# Binding an exposed strand edge on a UPF0235 protein

The edge of a β-sheet offers backbone hydrogen bonds that water can also supply. A binder must replace that water while fitting the greasy and charged side chains nearby. Here the edge belongs to UPF0235 protein EU538_03895, from a Thorarchaeota archaeon, and the binder is a 76-residue minibinder.

Target sequence: MIDEAIWKGDAGTFVRVVVKTQSREEELIAGVLPRFVEINLHSPARKGKANKELLKRFSDVVGCMMSEIAIASGHKSPEKILLIAGRDAEEIREILLENV

Starting binder: DGKITIEVDVDDDTFTITFESEDGEVSITGSPKDEENMKKNAPSIAELLNAVFGKDYTEETVLKFIDKAYEELKKQ

Co-folded model of the target and the binder:
């Protein structure tokens, strides 16, 4: 079982995020914690809205196309797993830490 | 057991493919300008699907739904 916030897979980098919806915070990344990256989103918790904002803003931060990110979600869970195709885990970690 | 939906957003000119099951969902989003990149990433998408749902999806299946999604996007 992977118990890290950011880890390497065969085809890219996985990021475990926990999202806070309807946030007034302007910064996307609230923190990089040992087990997850804390994310602020303005959108409501409705499935399509939050995922769209996350995809758009997260891809901008890490410098990739939205199509390079896949999102896995549990039902009604604020926790999501992002797969960023072809990227290195340490590269992604450095970028996220620089944007806290 | 699994449900696969393709949703087109006319205002954003994007589609979203959602692979759903009892355990959760995996979604990918594409636009007209990233068709080739999306297809290149099909192996990565299959890896995520296998991690979430087990080995229910192959790269070939992922590519099939990507192709269909781009067809639907181009109809608008």

The binder's third strand pairs with target I71 and S73, and its first helix lies over target F14, A70, A72 and L83. All structures and changes in binding come from computation, not experiment. Each mutant is built on and compared with the working design, the best so far.

## 1. S44A + K75A

Binder S44, in the first helix, grazes target A11, L83 and A85, while binder K75 has no lasting contact. Predicted binding is improved, and this becomes the working design. A44 rests against target A11, and A75 stays off the interface. Removing a hydroxyl probably suits these nonpolar neighbours, though the two mutations are not tested apart.

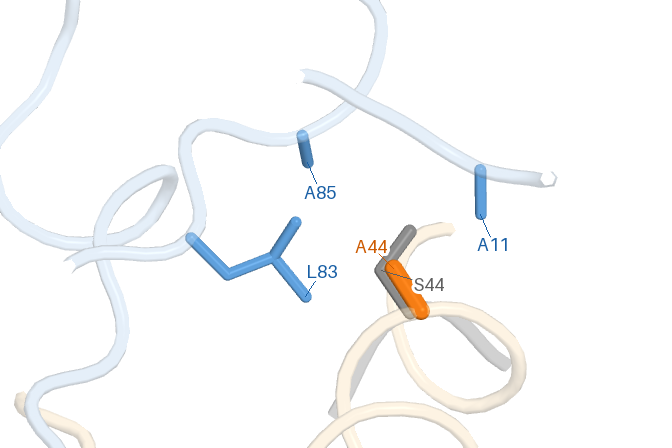
S44A beside target A11, L83 and A85, with the old side chain gray, the new one orange and target residues blue. The close-ups each come from a single predicted structure, whose polar contacts are dashed; the text goes by what most predictions agree on, which may be fewer bonds.

## 2. G24Y + G30S

Both glycines lie in the binder's third strand, G24 brushing target S73, G74 and H75, and G30 brushing target S67. The pair is predicted to weaken binding greatly. No reliable binding arrangement emerges. Crowding or lost backbone freedom at either site could be responsible.

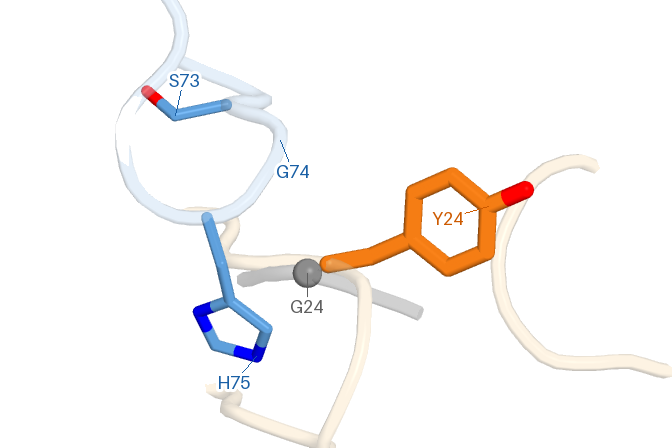
G24Y overlaid on the earlier pose, near target S73, G74 and H75.

## 3. S27L + N37Y + L48K

Binder S27 pairs its backbone with target I71, N37 hydrogen-bonds to target E68, and L48 sits against target F14, A70, A72 and L83. Predicted binding is sharply reduced, and the binder's placement becomes uncertain. Burying a lysine charge in a hydrophobic patch is the likeliest of several possible costs.

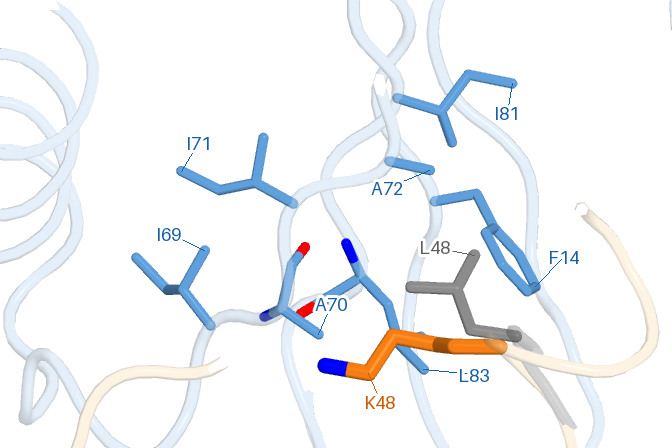
L48K overlaid on the earlier pose, among target F14, I69 to A72, I81 and L83.

## 4. G24N + I28V

Binder G24 skims target S73 to H75, and I28 covers target A70. The modelled interaction gets stronger, so both mutations are kept. The new residues make much the same contacts, but target H75 exchanges its hydrogen bond with binder S21 for bonds to the binder's E20 and D23 backbone. Binder A44 also reaches target A85. The gain may come from the neighbouring loop settling differently.

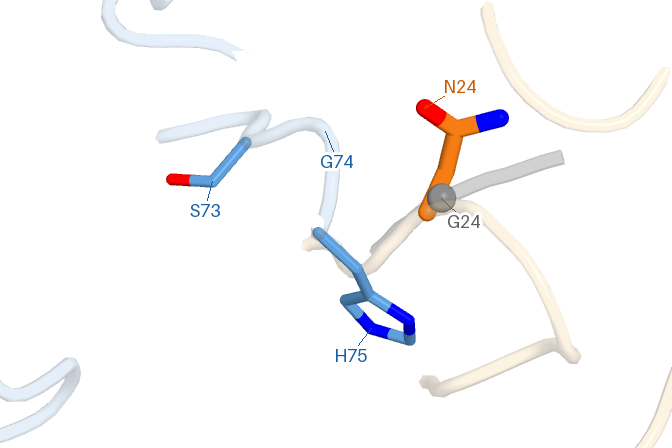
G24N alongside target S73, G74 and H75.

## 5. E20D + N37R

Binder E20 forms a salt bridge with target K47 and a hydrogen bond with target H75. Binder N37 leans on target M65 and E68. These mutations are expected to hurt badly, and the model finds no dependable docking. Aspartate may be too short to reach both partners, or arginine too bulky for its site.

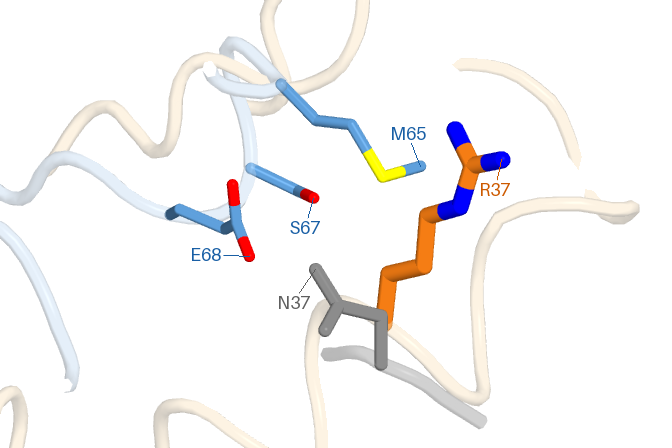
N37R overlaid on the earlier pose, near target M65, S67 and E68.

## 6. E20D + E25A + V26I

Binder E20 and E25 both pair with the charge of target K47. E25 also bonds to the backbone of target S73, and V26 touches target A72. The modelled interaction gets much weaker, with no well-defined complex. Shortening one acid and removing the other plausibly leaves the lysine without a partner.

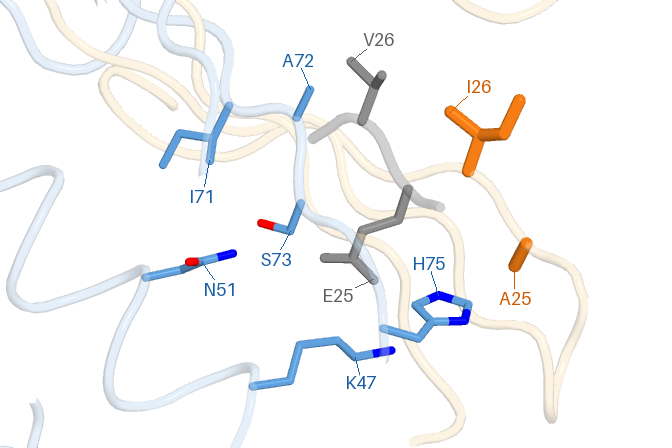
E25A and V26I overlaid on the earlier pose, with target K47, N51, I71 to S73 and H75.

## 7. V28T + E47F

Binder V28 covers target A70. Binder E47 lies against target G9, D10, F14 and L83, and hydrogen-bonds to the backbone of target D10 and A11 despite the like charge on D10. Predicted binding falls steeply. T28 leaves target A70, F47 touches target D10 and A11 without bonding, and binder E20 and E22 release target H75. Each mutation seems to mismatch its site, with a hydroxyl at a nonpolar spot and a ring at a polar one.

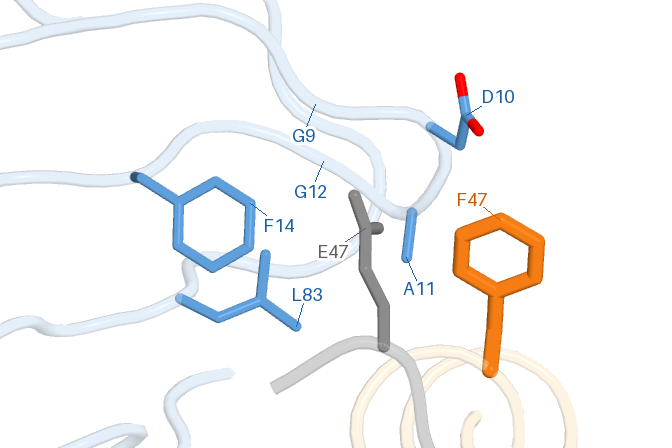
E47F with target G9 to G12, F14 and L83.

## 8. P43F + E47I

Binder P43 just reaches target A11, in the loop that binder E47 holds. The combination is predicted to weaken binding. F43 finds no steady partner, I47 touches only target A11, and binder E20 and E22 again lose target H75. Relieving the charge repulsion apparently does not repay the lost hydrogen bonds.

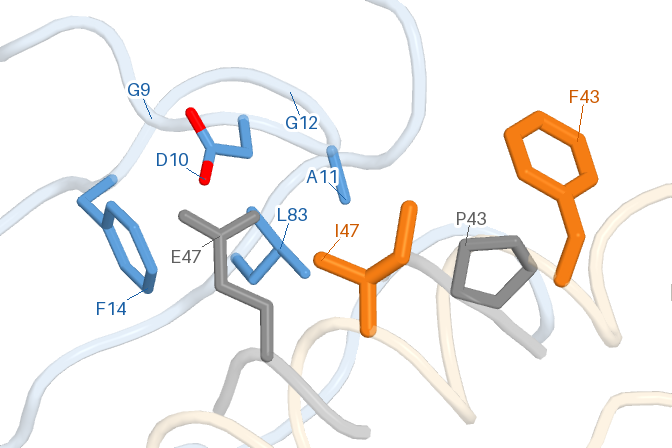
E47I and P43F with target G9 to G12, F14 and L83.

## 9. N24T + V26L

Binder N24 lightly touches target S73 to H75, and V26 rests on target A72. This mutant is expected to hurt binding considerably. The binder shifts: T24 loses contact, L26 sits on target A70 instead, and binder E20 and E22 let go of target H75. Leucine's different shape may displace the strand, although threonine could also disturb the adjoining turn.

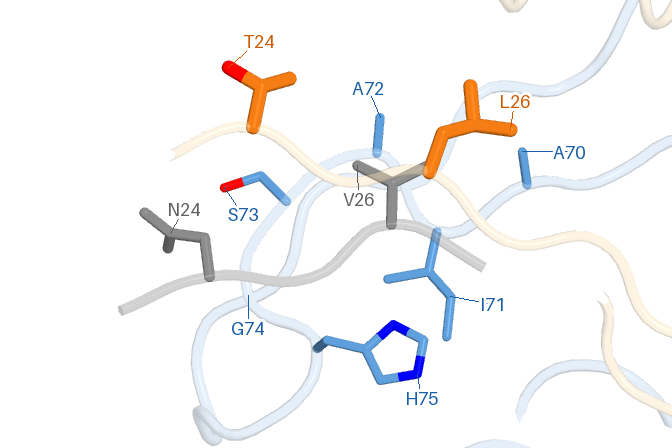
V26L and N24T along target A70 to H75.

## 10. E22Q + L48W

Binder E22 hydrogen-bonds through its backbone to target H75, and L48 nestles among target F14, A70, I71, A72 and L83. Predicted binding is greatly reduced, and no trustworthy arrangement remains. Since glutamine can keep a backbone bond, suspicion falls on tryptophan overfilling the leucine's space.

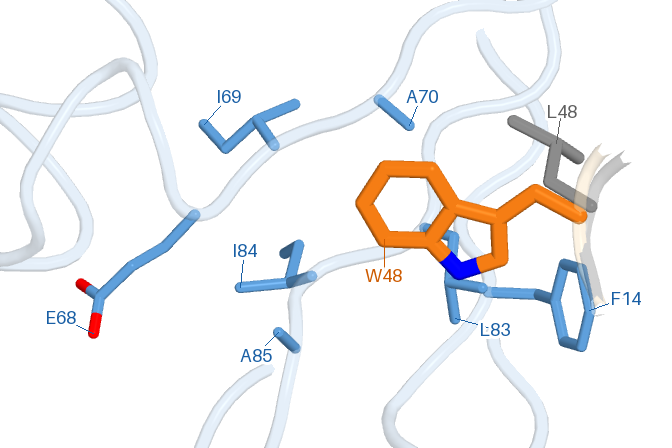
L48W overlaid on the earlier pose, with target F14, E68 to A70 and L83 to A85.

## 11. E25D + V52F

Binder E25 bridges to target K47 and pairs with the backbone of target S73, while binder V52 only brushes target A72. The modelled interaction gets far weaker. F52 does meet target A72, but D25 abandons both partners for the backbone of target G74 and H75. Binder E20 and E22 lose target H75, suggesting that the strand has slipped.

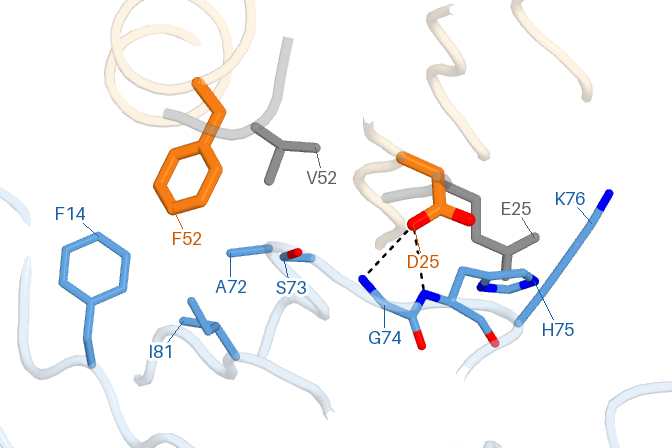
E25D and V52F with target F14, A72 to K76 and I81.

## 12. S27M + A51F + V52T

Binder S27 bonds to the backbone of target I71, A51 has no stable contact, and V52 grazes target A72. Together the mutations are expected to help, and all are carried forward. M27 keeps the backbone pairing and adds contact with target N51. F51 reaches target W7, F14 and I81, T52 settles against target A72, and binder K33 picks up target M65. Covering more hydrophobic surface is a likely benefit, but no single mutation can be credited.

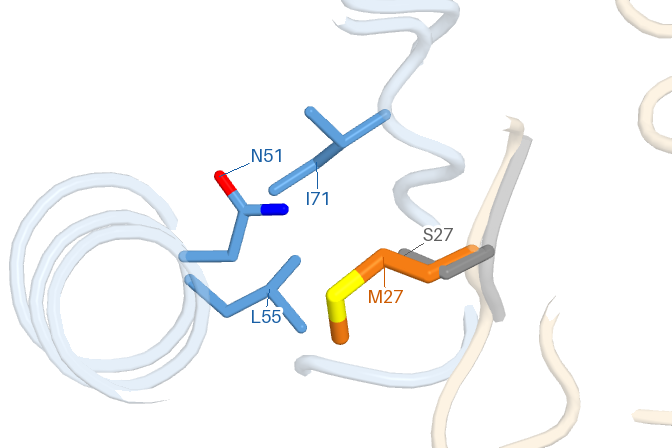
S27M with target N51, L55 and I71.

## 13. T29I + D34T + Y57F

Binder T29 touches target L55 and M66. D34 lies against target M65 and hydrogen-bonds to target S67, while Y57 is off the interface. Predicted binding is reduced. I29 trades target M66 for K52, which loses its salt bridge to binder D9. T34 still touches target S67 but no longer bonds to it, and F57 makes no contact. Either polar loss could matter.

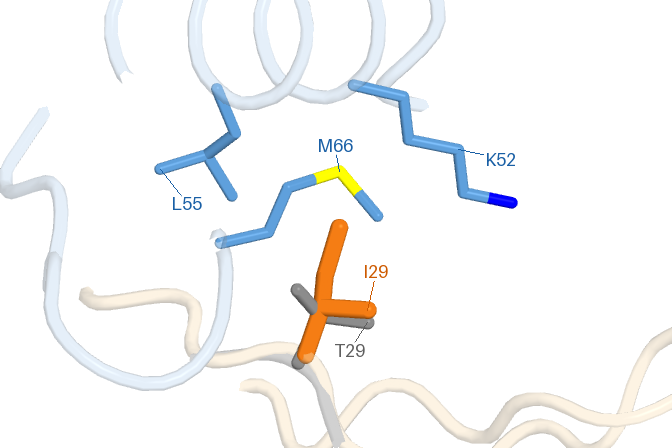
T29I with target K52, L55 and M66.

## 14. T16S + D34T

Binder T16, in the second strand, has no regular target partner, while D34 engages target M65 and S67. The modelled interaction gets weaker. Neither new residue holds a contact, and binder K33 leaves target M65. D34T is shared with the previous mutant, which suggests that aspartate helps anchor this loop.

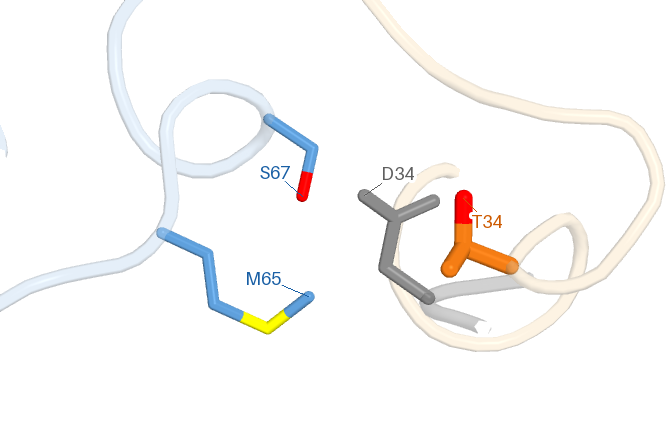
D34T with target M65 and S67.

## 15. E25Q + P43F + E47G

Binder E25 pairs with target K47 and S73, P43 skims target A11, and E47 bonds to the backbone of target D10 and A11. A large loss of binding is predicted. Q25 keeps the backbone pairing but loses the salt bridge. F43 touches target D10 and A11, G47 touches nothing, and binder F51 leaves target W7. Losing both acids probably loosens separate anchors, and glycine may also destabilize the helix.

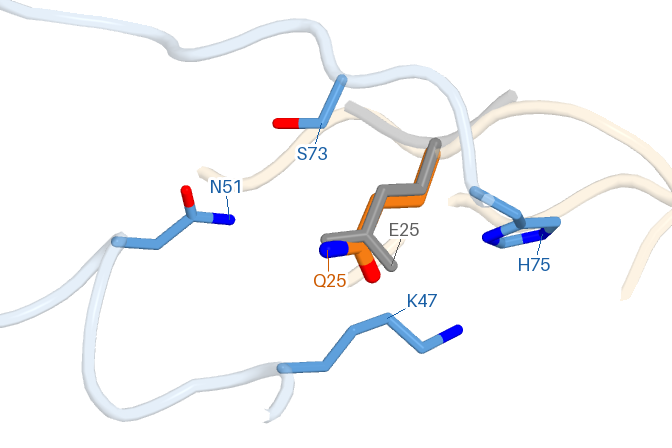
E25Q with target K47, N51, S73 and H75.

## 16. T29I + N37K

Binder T29 contacts target L55 and M66, while N37 touches target M65 and hydrogen-bonds to target E68. Predicted binding is essentially unchanged, and the working design stays. I29 meets target K52 and L55. K37 keeps only target M65, forming no salt bridge with E68. Both sites appear to allow some variation, unless opposing effects cancel.

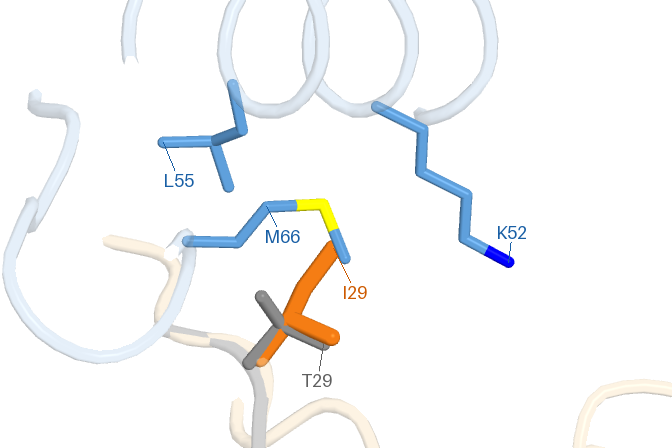
T29I beside target K52, L55 and M66.

## 17. D9E + E47Q

Binder D9 forms a salt bridge with target K52, and binder E47 holds the backbone of target D10 and A11. This pair is expected to hurt severely, with no credible complex left to inspect. The contacts do not explain so large a response to such conservative mutations. Acid length at position 9 or charge at 47 may matter.

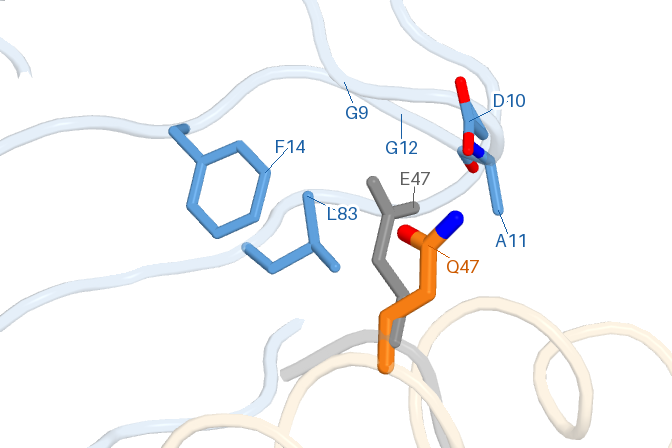
E47Q overlaid on the earlier pose, with target G9 to G12, F14 and L83.

## 18. E20D + F51Q

Binder E20 links target K47 and H75, and F51 covers target W7, F14 and I81. Predicted binding drops markedly, and the binder has no settled position. Glutamine is probably a poor cover for that greasy patch. However, every mutant containing E20D fares similarly, so the shorter acid could be enough.

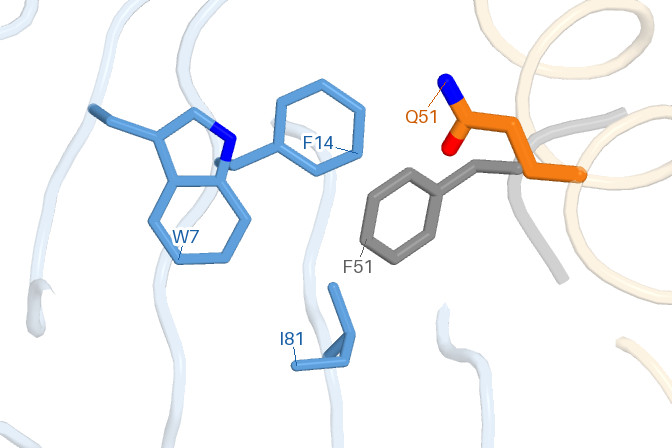
F51Q overlaid on the earlier pose, near target W7, F14 and I81.

## What this target wants

The best design is mutant 12, which carries G24N + S27M + I28V + S44A + A51F + V52T + K75A. Its interface is modelled with confidence, and its predicted binding is much stronger than that of the starting binder.

Final binder: DGKITIEVDVDDDTFTITFESEDNEVMVTGSPKDEENMKKNAPAIAELLNFTFGKDYTEETVLKFIDKAYEELKAQ

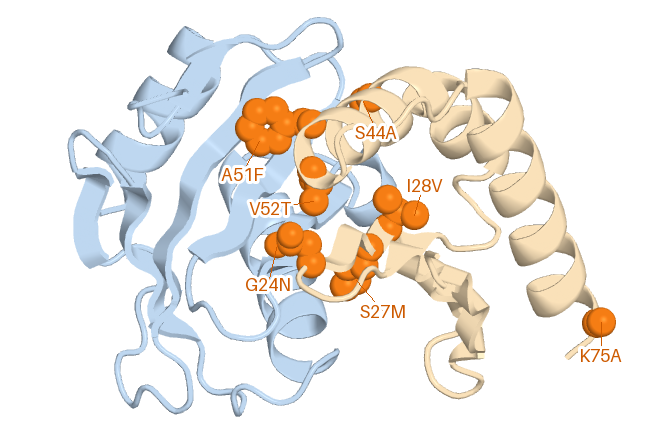
The final complex, with the target pale blue, the binder pale orange and side chains that differ from the start as orange spheres.

The predictions favor a binder strand paired with target I71 and S73, with compact valines at 26 and 28 over target A72 and A70. The helix beside it is best served by alanine at 44, leucine at 48 and phenylalanine at 51, covering the hydrophobic face around target F14, I81 and L83.

Around this core, they favor binder E20 and E25 at target K47, binder D9 at target K52, and binder D34 at target S67. Binder E47 is preferred against the backbone of target D10 and A11, despite the nearby like charge, and the binder's 20 to 23 segment should keep its hold on target H75.

Because the mutations come in groups, each preference is an inference. The modelled results argue against shortening or neutralizing the glutamates, placing a charge or a large ring at 48, and disturbing the strand pairing for the sake of added bulk.